The surface that the binder came to cover was a short stretch of strand and its surrounding loops on a peptidase S24/S26A/S26B/S26C domain-containing protein from Gammaproteobacteria. The binder was a nanobody of 118 residues. Every structure and outcome here was a computed prediction, untested by experiment.

The target sequence: MSTGDFHDGSACSELEPFALQVLGDSMEPEFPDGCIVIIEPARSCRHGMYIMCLVEDTRWFRQYLNDEHGERLVALNDLYPEIPLEGLDWKVEGIITQRTLLRHQSPTGRRHSKHYEYPEQP

The starting nanobody: QWQLVESGGGLVQAGGSLRLSCTASGFTLSDYPNGWYRQTAGNEREWVAFILTERKLVYADSVKGRFTISRDNAKNTVYLQMNSLKPEDTAVYYCATFNPSEDDRLSWGQGTPVTVSS

Backbone model:
Amino acid sequence: MSTGDFHDGSACSELEPFALQVLGDSMEPEFPDGCIVIIEPARSCRHGMYIMCLVEDTRWFRQYLNDEHGERLVALNDLYPEIPLEGLDWKVEGIITQRTLLRHQSPTGRRHSKHYEYPEQP
Amino acid sequence: QWQLVESGGGLVQAGGSLRLSCTASGFTLSDYPNGWYRQTAGNEREWVAFILTERKLVYADSVKGRFTISRDNAKNTVYLQMNSLKPEDTAVYYCATFNPSEDDRLSWGQGTPVTVSS
């Protein structure tokens, strides 16, 4: 009975992209408070990607960096501290593939969408 | 409804030490990341030290080895022990925390001024 009615693929599906509203200013100016992002569920990420992840059971929207300075999450607003990932229990939940500015957030006064390509490293 | 109250700032000579305190009321500090920021004249606030989890403390490079952050959960108080102070540590120091009503946004105390003279 329960398995036959368990088809909620919109909010909890790891296979489908979904939209979230950004809450907070930690990823400004690129992701202003209130903008809409499209998230593609993912289990891994690469240097430079904007991701949703869990770190010690807390969900974060940050940029993932993995370079000579170590594996870490950074906020685009430098008011916010970095999160060094060494020694922490963490996992990727998704990769941001699109950001849509609302009309009042756009320099032209119109809704504006930006896509993120994330090229492969040479 | 909730409140952060800082104390312990003042005037100190270079090489000296101060201990800052920040007591929270209305919520539990240990449920959230919290720590210390500072603001020098003419500049933006910058983070200094943060408790991300009970086991993960982070420090800005400029204070690493000289400053120690700690928290007394029974007193709902976070501390910044500042040793080997330099004139460039002169700033207003702010307690900051994430909390349940602010999402991914910091809440601030009023600040406590620290002046380090040579």
């Amino acid at each position: 009975m329960s398995t036959g009615d368990f088809h909620d693929g919109s909010a909890c599906s790891e296979l489908e992209p979904f939209a979230l509203q950004v809450l907070g200013d930690s990823m400004e100016p690129e992701f202003p408070d209130g903008c809409i992002v499209i998230i593609e569920p993912a289990r891994s990420c690469r240097h430079g990607m904007y991701i949703m992840c869990l770190v010690e059971d807390t969900r974060w929207f940050r940029q993932y960096l993995n370079d000579e300075h170590g594996e870490r999450l950074v906020a685009l607003n430098d008011l916010y501290p970095e999160i060094p990932l060494e020694g922490l229990d963490w996992k990727v939940e998704g990769i941001i593939t699109q950001r849509t500015l609302l009309r009042h957030q756009s320099p032209t006064g119109r809704r504006h969408s930006k896509h993120y390509e994330y090229p492969e490293q040479p | 409804q909730w409140q952060l109250v800082e104390s312990g700032g003042g005037l100190v000579q270079a090489g000296g030490s101060l201990r800052l305190s920040c007591t929270a009321s209305g919520f539990t500090l240990s449920d959230y990341p919290n720590g210390w920021y500072r603001q020098t004249a003419g500049n933006e606030r910058e983070w200094v030290a943060f408790i991300l989890t009970e086991r993960k403390l982070v420090y800005a490079d400029s204070v690493k080895g000289r400053f120690t952050i700690s928290r007394d959960n029974a007193k709902n108080t976070v501390y910044l022990q500042m040793n080997s102070l330099k004139p460039e540590d002169t700033a207003v120091y702010y307690c900051a925390t994430f909390n349940p009503s602010e999402d991914d946004r910091l809440s601030w105390g009023q600040g406590t001024p620290v002046t380090v003279s040579s």

Numbering ran sequentially along each chain, not by an antibody scheme. Each mutant was made from the best nanobody so far, the current lead, and compared with it. The first lead was the starting design, which the model could not place reliably on the target.

L52T, in the binder's CDR2, likely made a poorer binder than the current lead. Leucine gave way to a smaller, more polar side chain, but neither version docked convincingly, so no contact explained the decline.

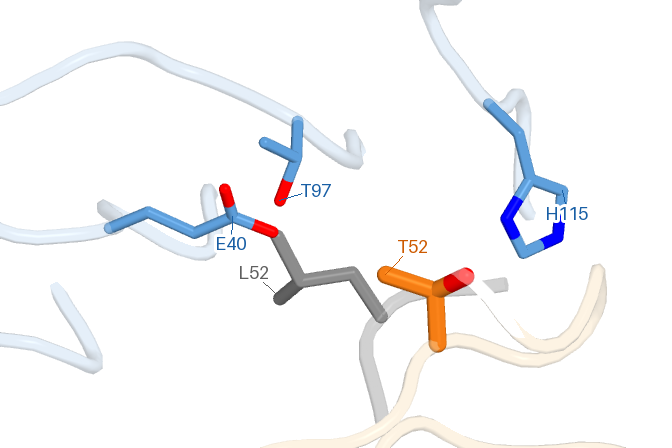
L52T near target E40, T97 and H115, with the old binder laid onto the new pose, the old side chain gray, the new one orange and target residues blue. These views use one predicted model apiece and draw its polar contacts as dashes; some don't hold up in repeat predictions, and the text doesn't count them.

Think of R55T, also in CDR2, as a predicted downgrade to binding. It removed a long, positively charged side chain, and the nanobody's placement stayed uncertain.

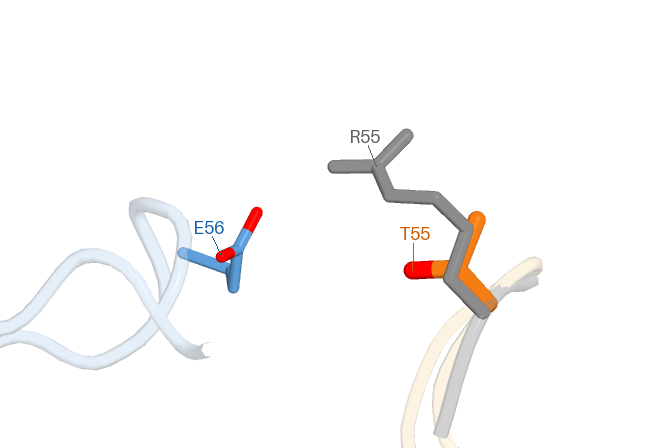
R55T beside target E56.

Per the model, R55Y probably impaired recognition of the target. An aromatic ring was no substitute for arginine either, though there were no trustworthy contacts to say why.

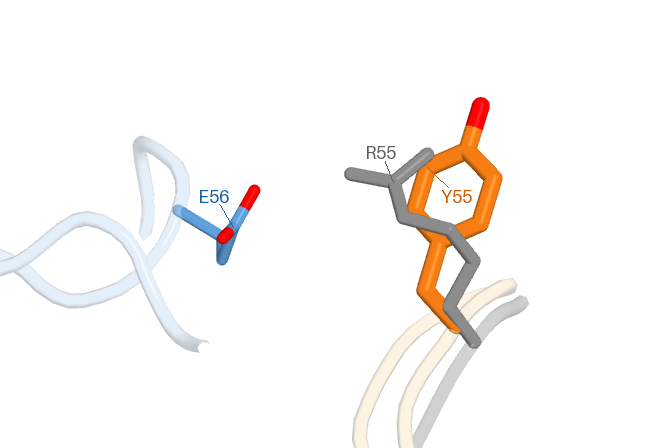
R55Y beside target E56.

The verdict on K56F, next along CDR2, was reduced predicted binding. Trading a flexible, charged lysine for a hydrophobic ring left the docking unresolved.

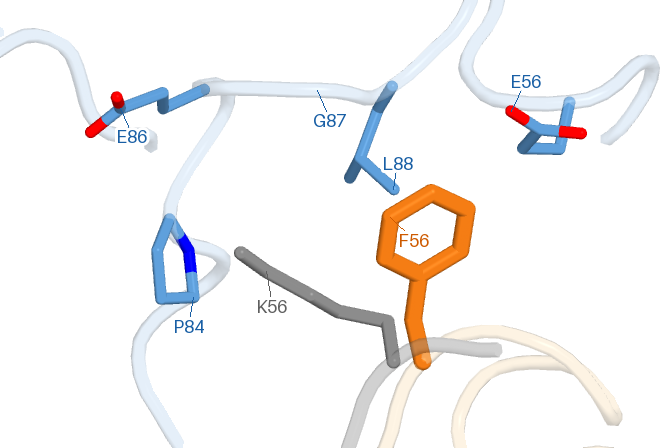
K56F with target E56, P84, E86 and L88.

F50E+L52F in CDR2 likely gave a weaker binder than the current lead. It put a charge at position 50 and moved the ring to 52, again without a dependable interface to interpret.

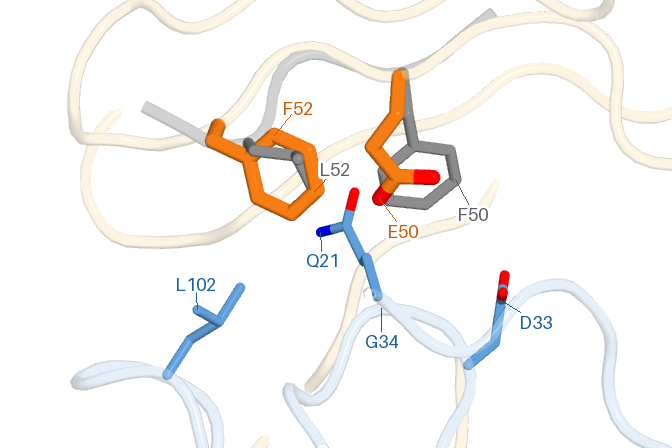
F50E+L52F near target Q21, D33, G34 and L102, with the old binder laid onto the new pose.

L106F, in CDR3, amounted to a downgrade in modelled binding. The side chain stayed hydrophobic but grew larger and flatter, and the nanobody still found no clear site.

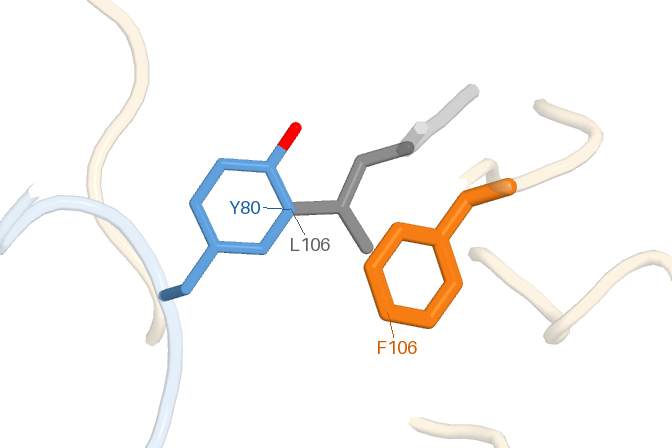
L106F beside target Y80.

According to the model, D104L+R105V in CDR3 probably harmed recognition. Two charged residues became hydrophobic without settling the placement, and the starting design remained the lead.

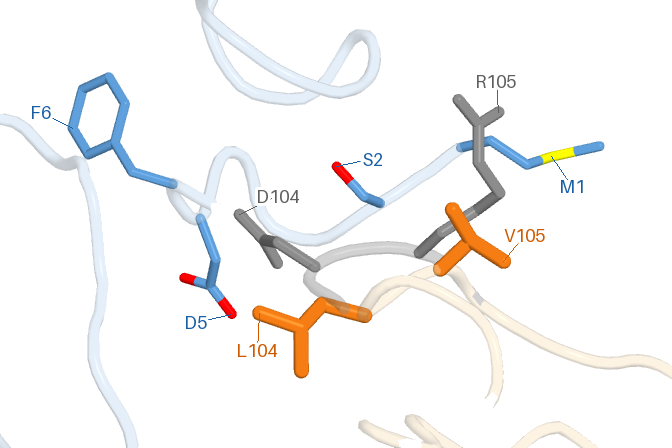
D104L+R105V near target M1, S2, D5 and F6, with the old binder laid onto the new pose.

The verdict on L52I, in CDR2, was greatly improved predicted binding. The nanobody now took up a defined position, with I52 resting against target I83. Isoleucine is as hydrophobic as leucine but branches closer to the backbone. Threonine shares that branching and had fared poorly, which suggested that the site needed both the shape and the nonpolar bulk. L52I was carried forward.

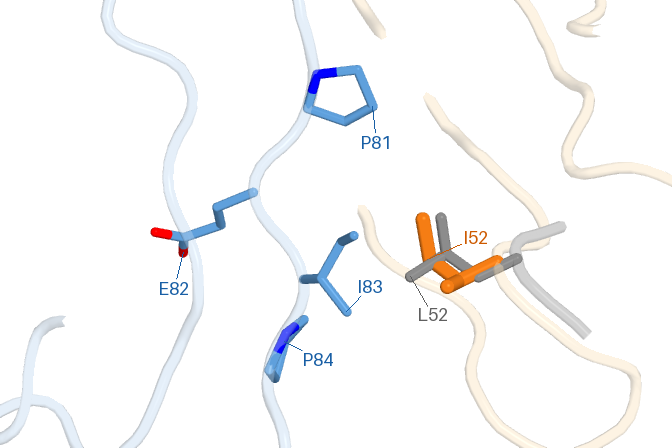
L52I with target P81, E82, I83 and P84.

D103E in CDR3 was likely on par with the current lead. The aspartate had leaned on target L23, whereas the longer glutamate only grazed L23 and G24. That packing apparently mattered little, and the lead kept D103.

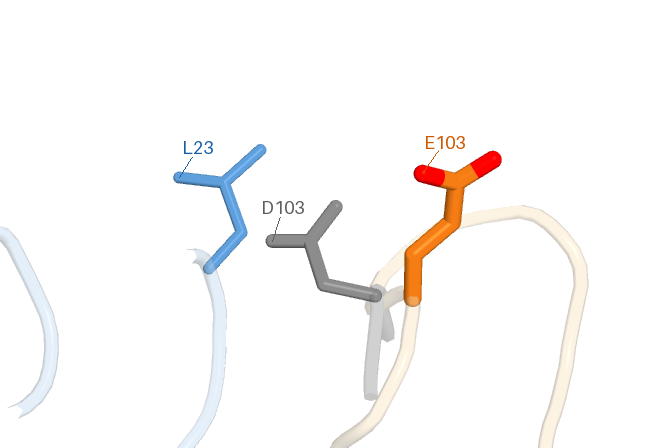
D103E beside target L23.

Think of P33V+F98Y, in CDR1 and CDR3, as a large predicted upgrade to binding. Before and after, position 33 lay against target W60, and the ring at 98 against target W60 and Y80. The new contacts arose elsewhere: binder I52 reached target W60, and binder P100 settled onto target T58 and W60. Replacing a rigid proline or adding a hydroxyl may have let the loops close around the tryptophan, but neither mutation was tested alone. Both joined L52I in the current lead.

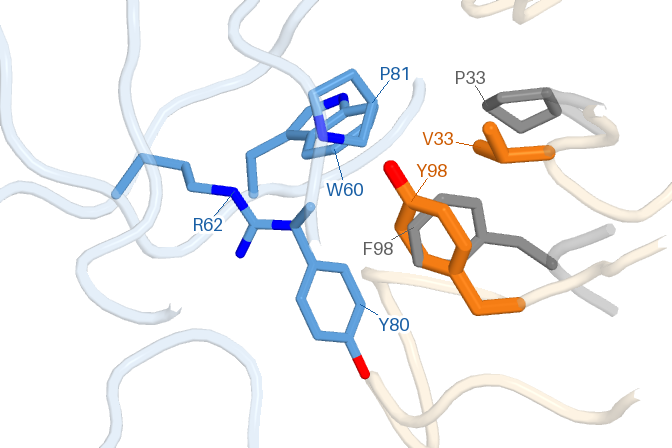
P33V+F98Y with target W60, R62, Y80 and P81.

Per the model, R55T in this lead's CDR2 probably left recognition intact. Arginine's salt bridge with target E56 disappeared, and threonine merely brushed target L88, so the bridge seemed dispensable. The same mutation had set back the starting design, a reminder that an effect can depend on the surrounding sequence. The lead retained R55.

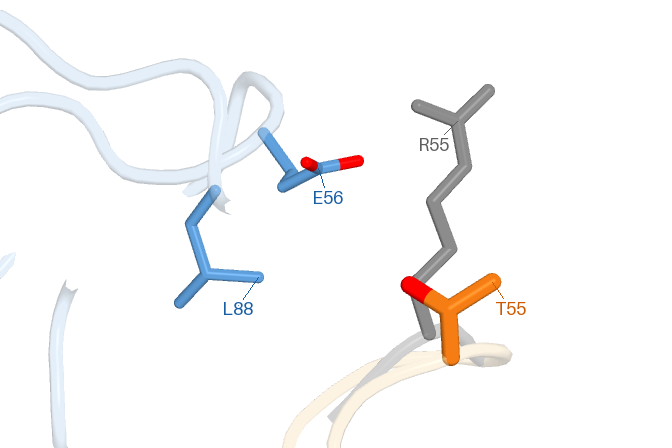
R55T with target E56 and L88.

For P100Y+D103M in CDR3, the computed verdict was sharply reduced binding. Proline had fitted against target T58 and W60, but tyrosine made no lasting contact. Methionine skimmed target L23, much as aspartate had. Nearby, binder S101 lost a hydrogen bond to the backbone of target R59, and the backbone of binder D104 lost its bonds to target D25 and Y80. Proline may have held the loop in shape, although the methionine could have shared the blame.

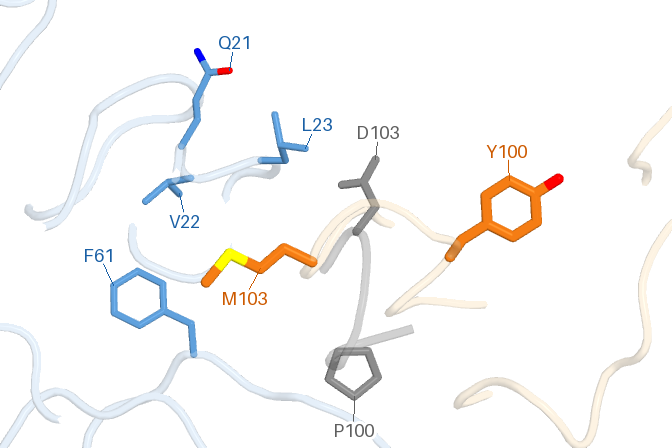
P100Y+D103M near target Q21, V22, L23 and F61, with the old binder laid onto the new pose.

Y98L+P100D in CDR3 likely produced a far poorer binder than the current lead. Leucine preserved tyrosine's contacts with target W60 and Y80, but aspartate replaced proline's packing with only glancing contact at target T58, R59 and W60. Binder S101 gained packing against R59 and W60, while binder I52 lost touch with W60. Together, a smaller side chain and a new charge plausibly loosened the nonpolar cluster around that tryptophan.

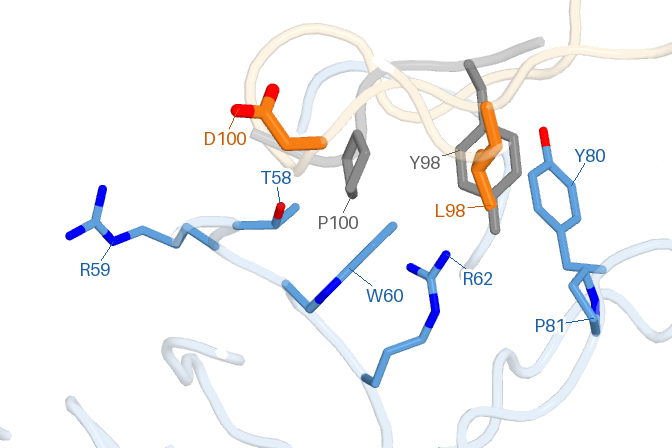
Y98L+P100D with target T58, R59, W60 and Y80.

T53E, in CDR2, came out as a severe downgrade to predicted binding. Threonine had sat against target E56, and with glutamate there the nanobody could no longer be placed reliably. Repulsion between two carboxylates was a reasonable explanation, as was crowding by the longer side chain.

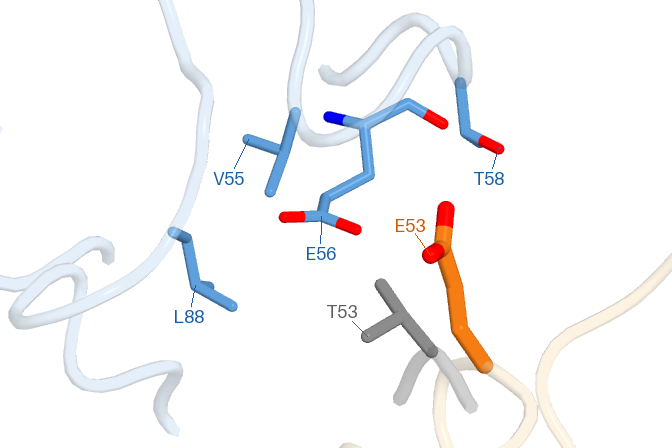
T53E near target V55, E56, T58 and L88, with the mutant laid onto the earlier design's pose.

In the model, F50M+I52N in CDR2 probably impaired recognition severely. Binder F50 had covered target P81, and I52 had touched target W60 and I83, but the mutant had no settled binding mode. A polar asparagine in that hydrophobic spot echoed the earlier threonine, though losing the ring at 50 may also have mattered.

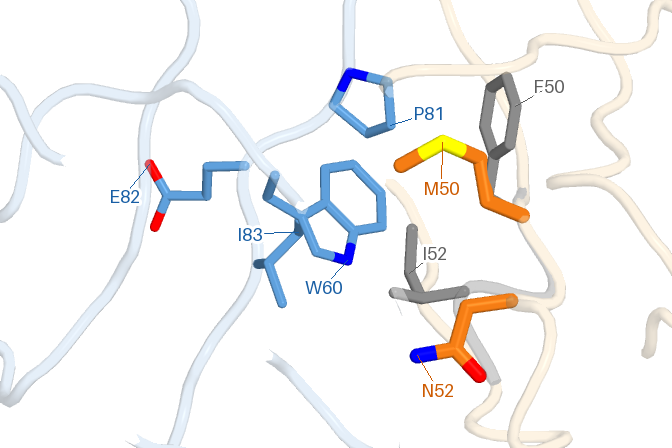
F50M+I52N near target W60, P81 and I83, with the mutant laid onto the earlier design's pose.

The verdict on F50Y, in CDR2, was essentially unchanged predicted binding. Tyrosine lay against target P81 as phenylalanine had. Aromatic faces pair well with proline rings, and the hydroxyl seemed to add nothing, so F50 stayed.

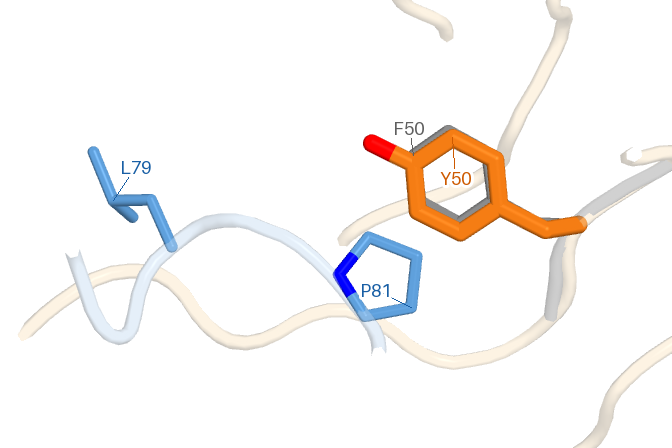
F50Y with target L79 and P81.

F50R+P100L, in CDR2 and CDR3, likely made a much weaker binder than the current lead. The old residues had met target P81 and target T58 and W60, respectively, whereas the mutant's docking was uncertain. Either the charge replacing the ring or the loss of proline's rigidity could have been responsible.

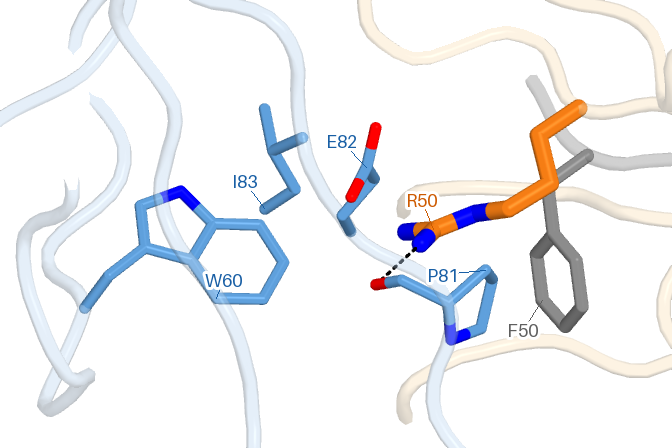
F50R with target W60, P81, E82 and I83.

Think of Y98I+P100F, in CDR3, as a predicted downgrade to binding. Isoleucine kept the contacts with target W60 and Y80 and added P81, but phenylalanine found no stable partner where proline had met T58 and W60. Binder I52 slipped off target W60, and binder S101 lost its hydrogen bonding to the backbone of target R59. This again suggested a shaping role for proline, though it was never changed alone.

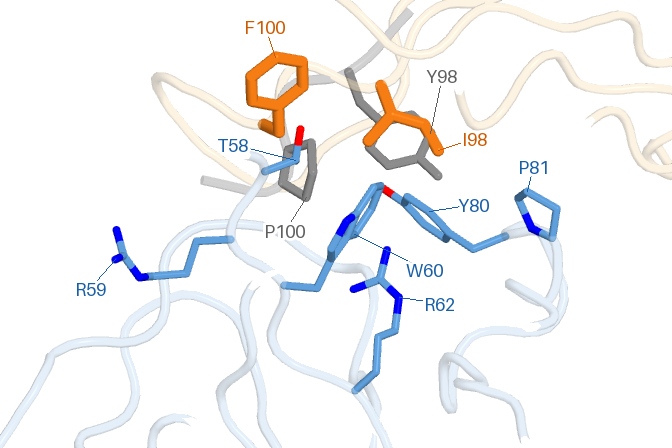
Y98I+P100F with target T58, R59, W60, Y80 and P81.

The best design overall was therefore P33V+L52I+F98Y. It was predicted to bind far better than the start, with moderate confidence in the modelled interface.

Its sequence: QWQLVESGGGLVQAGGSLRLSCTASGFTLSDYVNGWYRQTAGNEREWVAFIITERKLVYADSVKGRFTISRDNAKNTVYLQMNSLKPEDTAVYYCATYNPSEDDRLSWGQGTPVTVSS

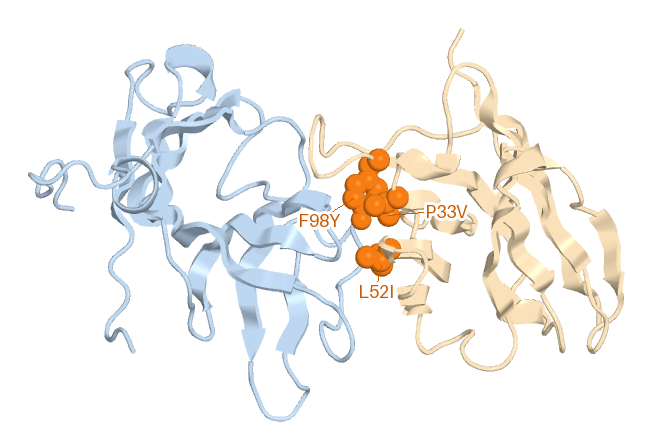
The whole final complex, with the target pale blue, the binder pale orange and the side chains from P33V+L52I+F98Y as orange spheres.

So what did this target want? Above all, the predictions favored close nonpolar packing around target W60, Y80, P81 and I83. On the binder, that meant a branched, hydrophobic isoleucine at 52, valine at 33 together with tyrosine at 98, a compact proline at 100, and either phenylalanine or tyrosine at 50. Binder Y37, W47, L106 and W108 extended the patch over target L79 to P81, though the framework residues were never varied.

Polar contacts completed the modelled interface. Binder S101 bonded to the backbone of target R59, and binder K56 to that of target E86. Binder D104 made hydrogen bonds to target L23, D25, S26 and Y80 and a salt bridge to R62, while binder R105 paired with target D33. Replacements at 56, 104 with 105, and 106 had all been disfavored, albeit only in the starting design. In the docked leads, threonine at 55 and glutamate at 103 were tolerated without gain.

The predictions argued against a polar residue at binder position 52 and an acid at 53, facing target E56. On the less direct evidence of paired mutations, they also favored keeping charge away from binder position 50 and leaving the proline at 100 in place.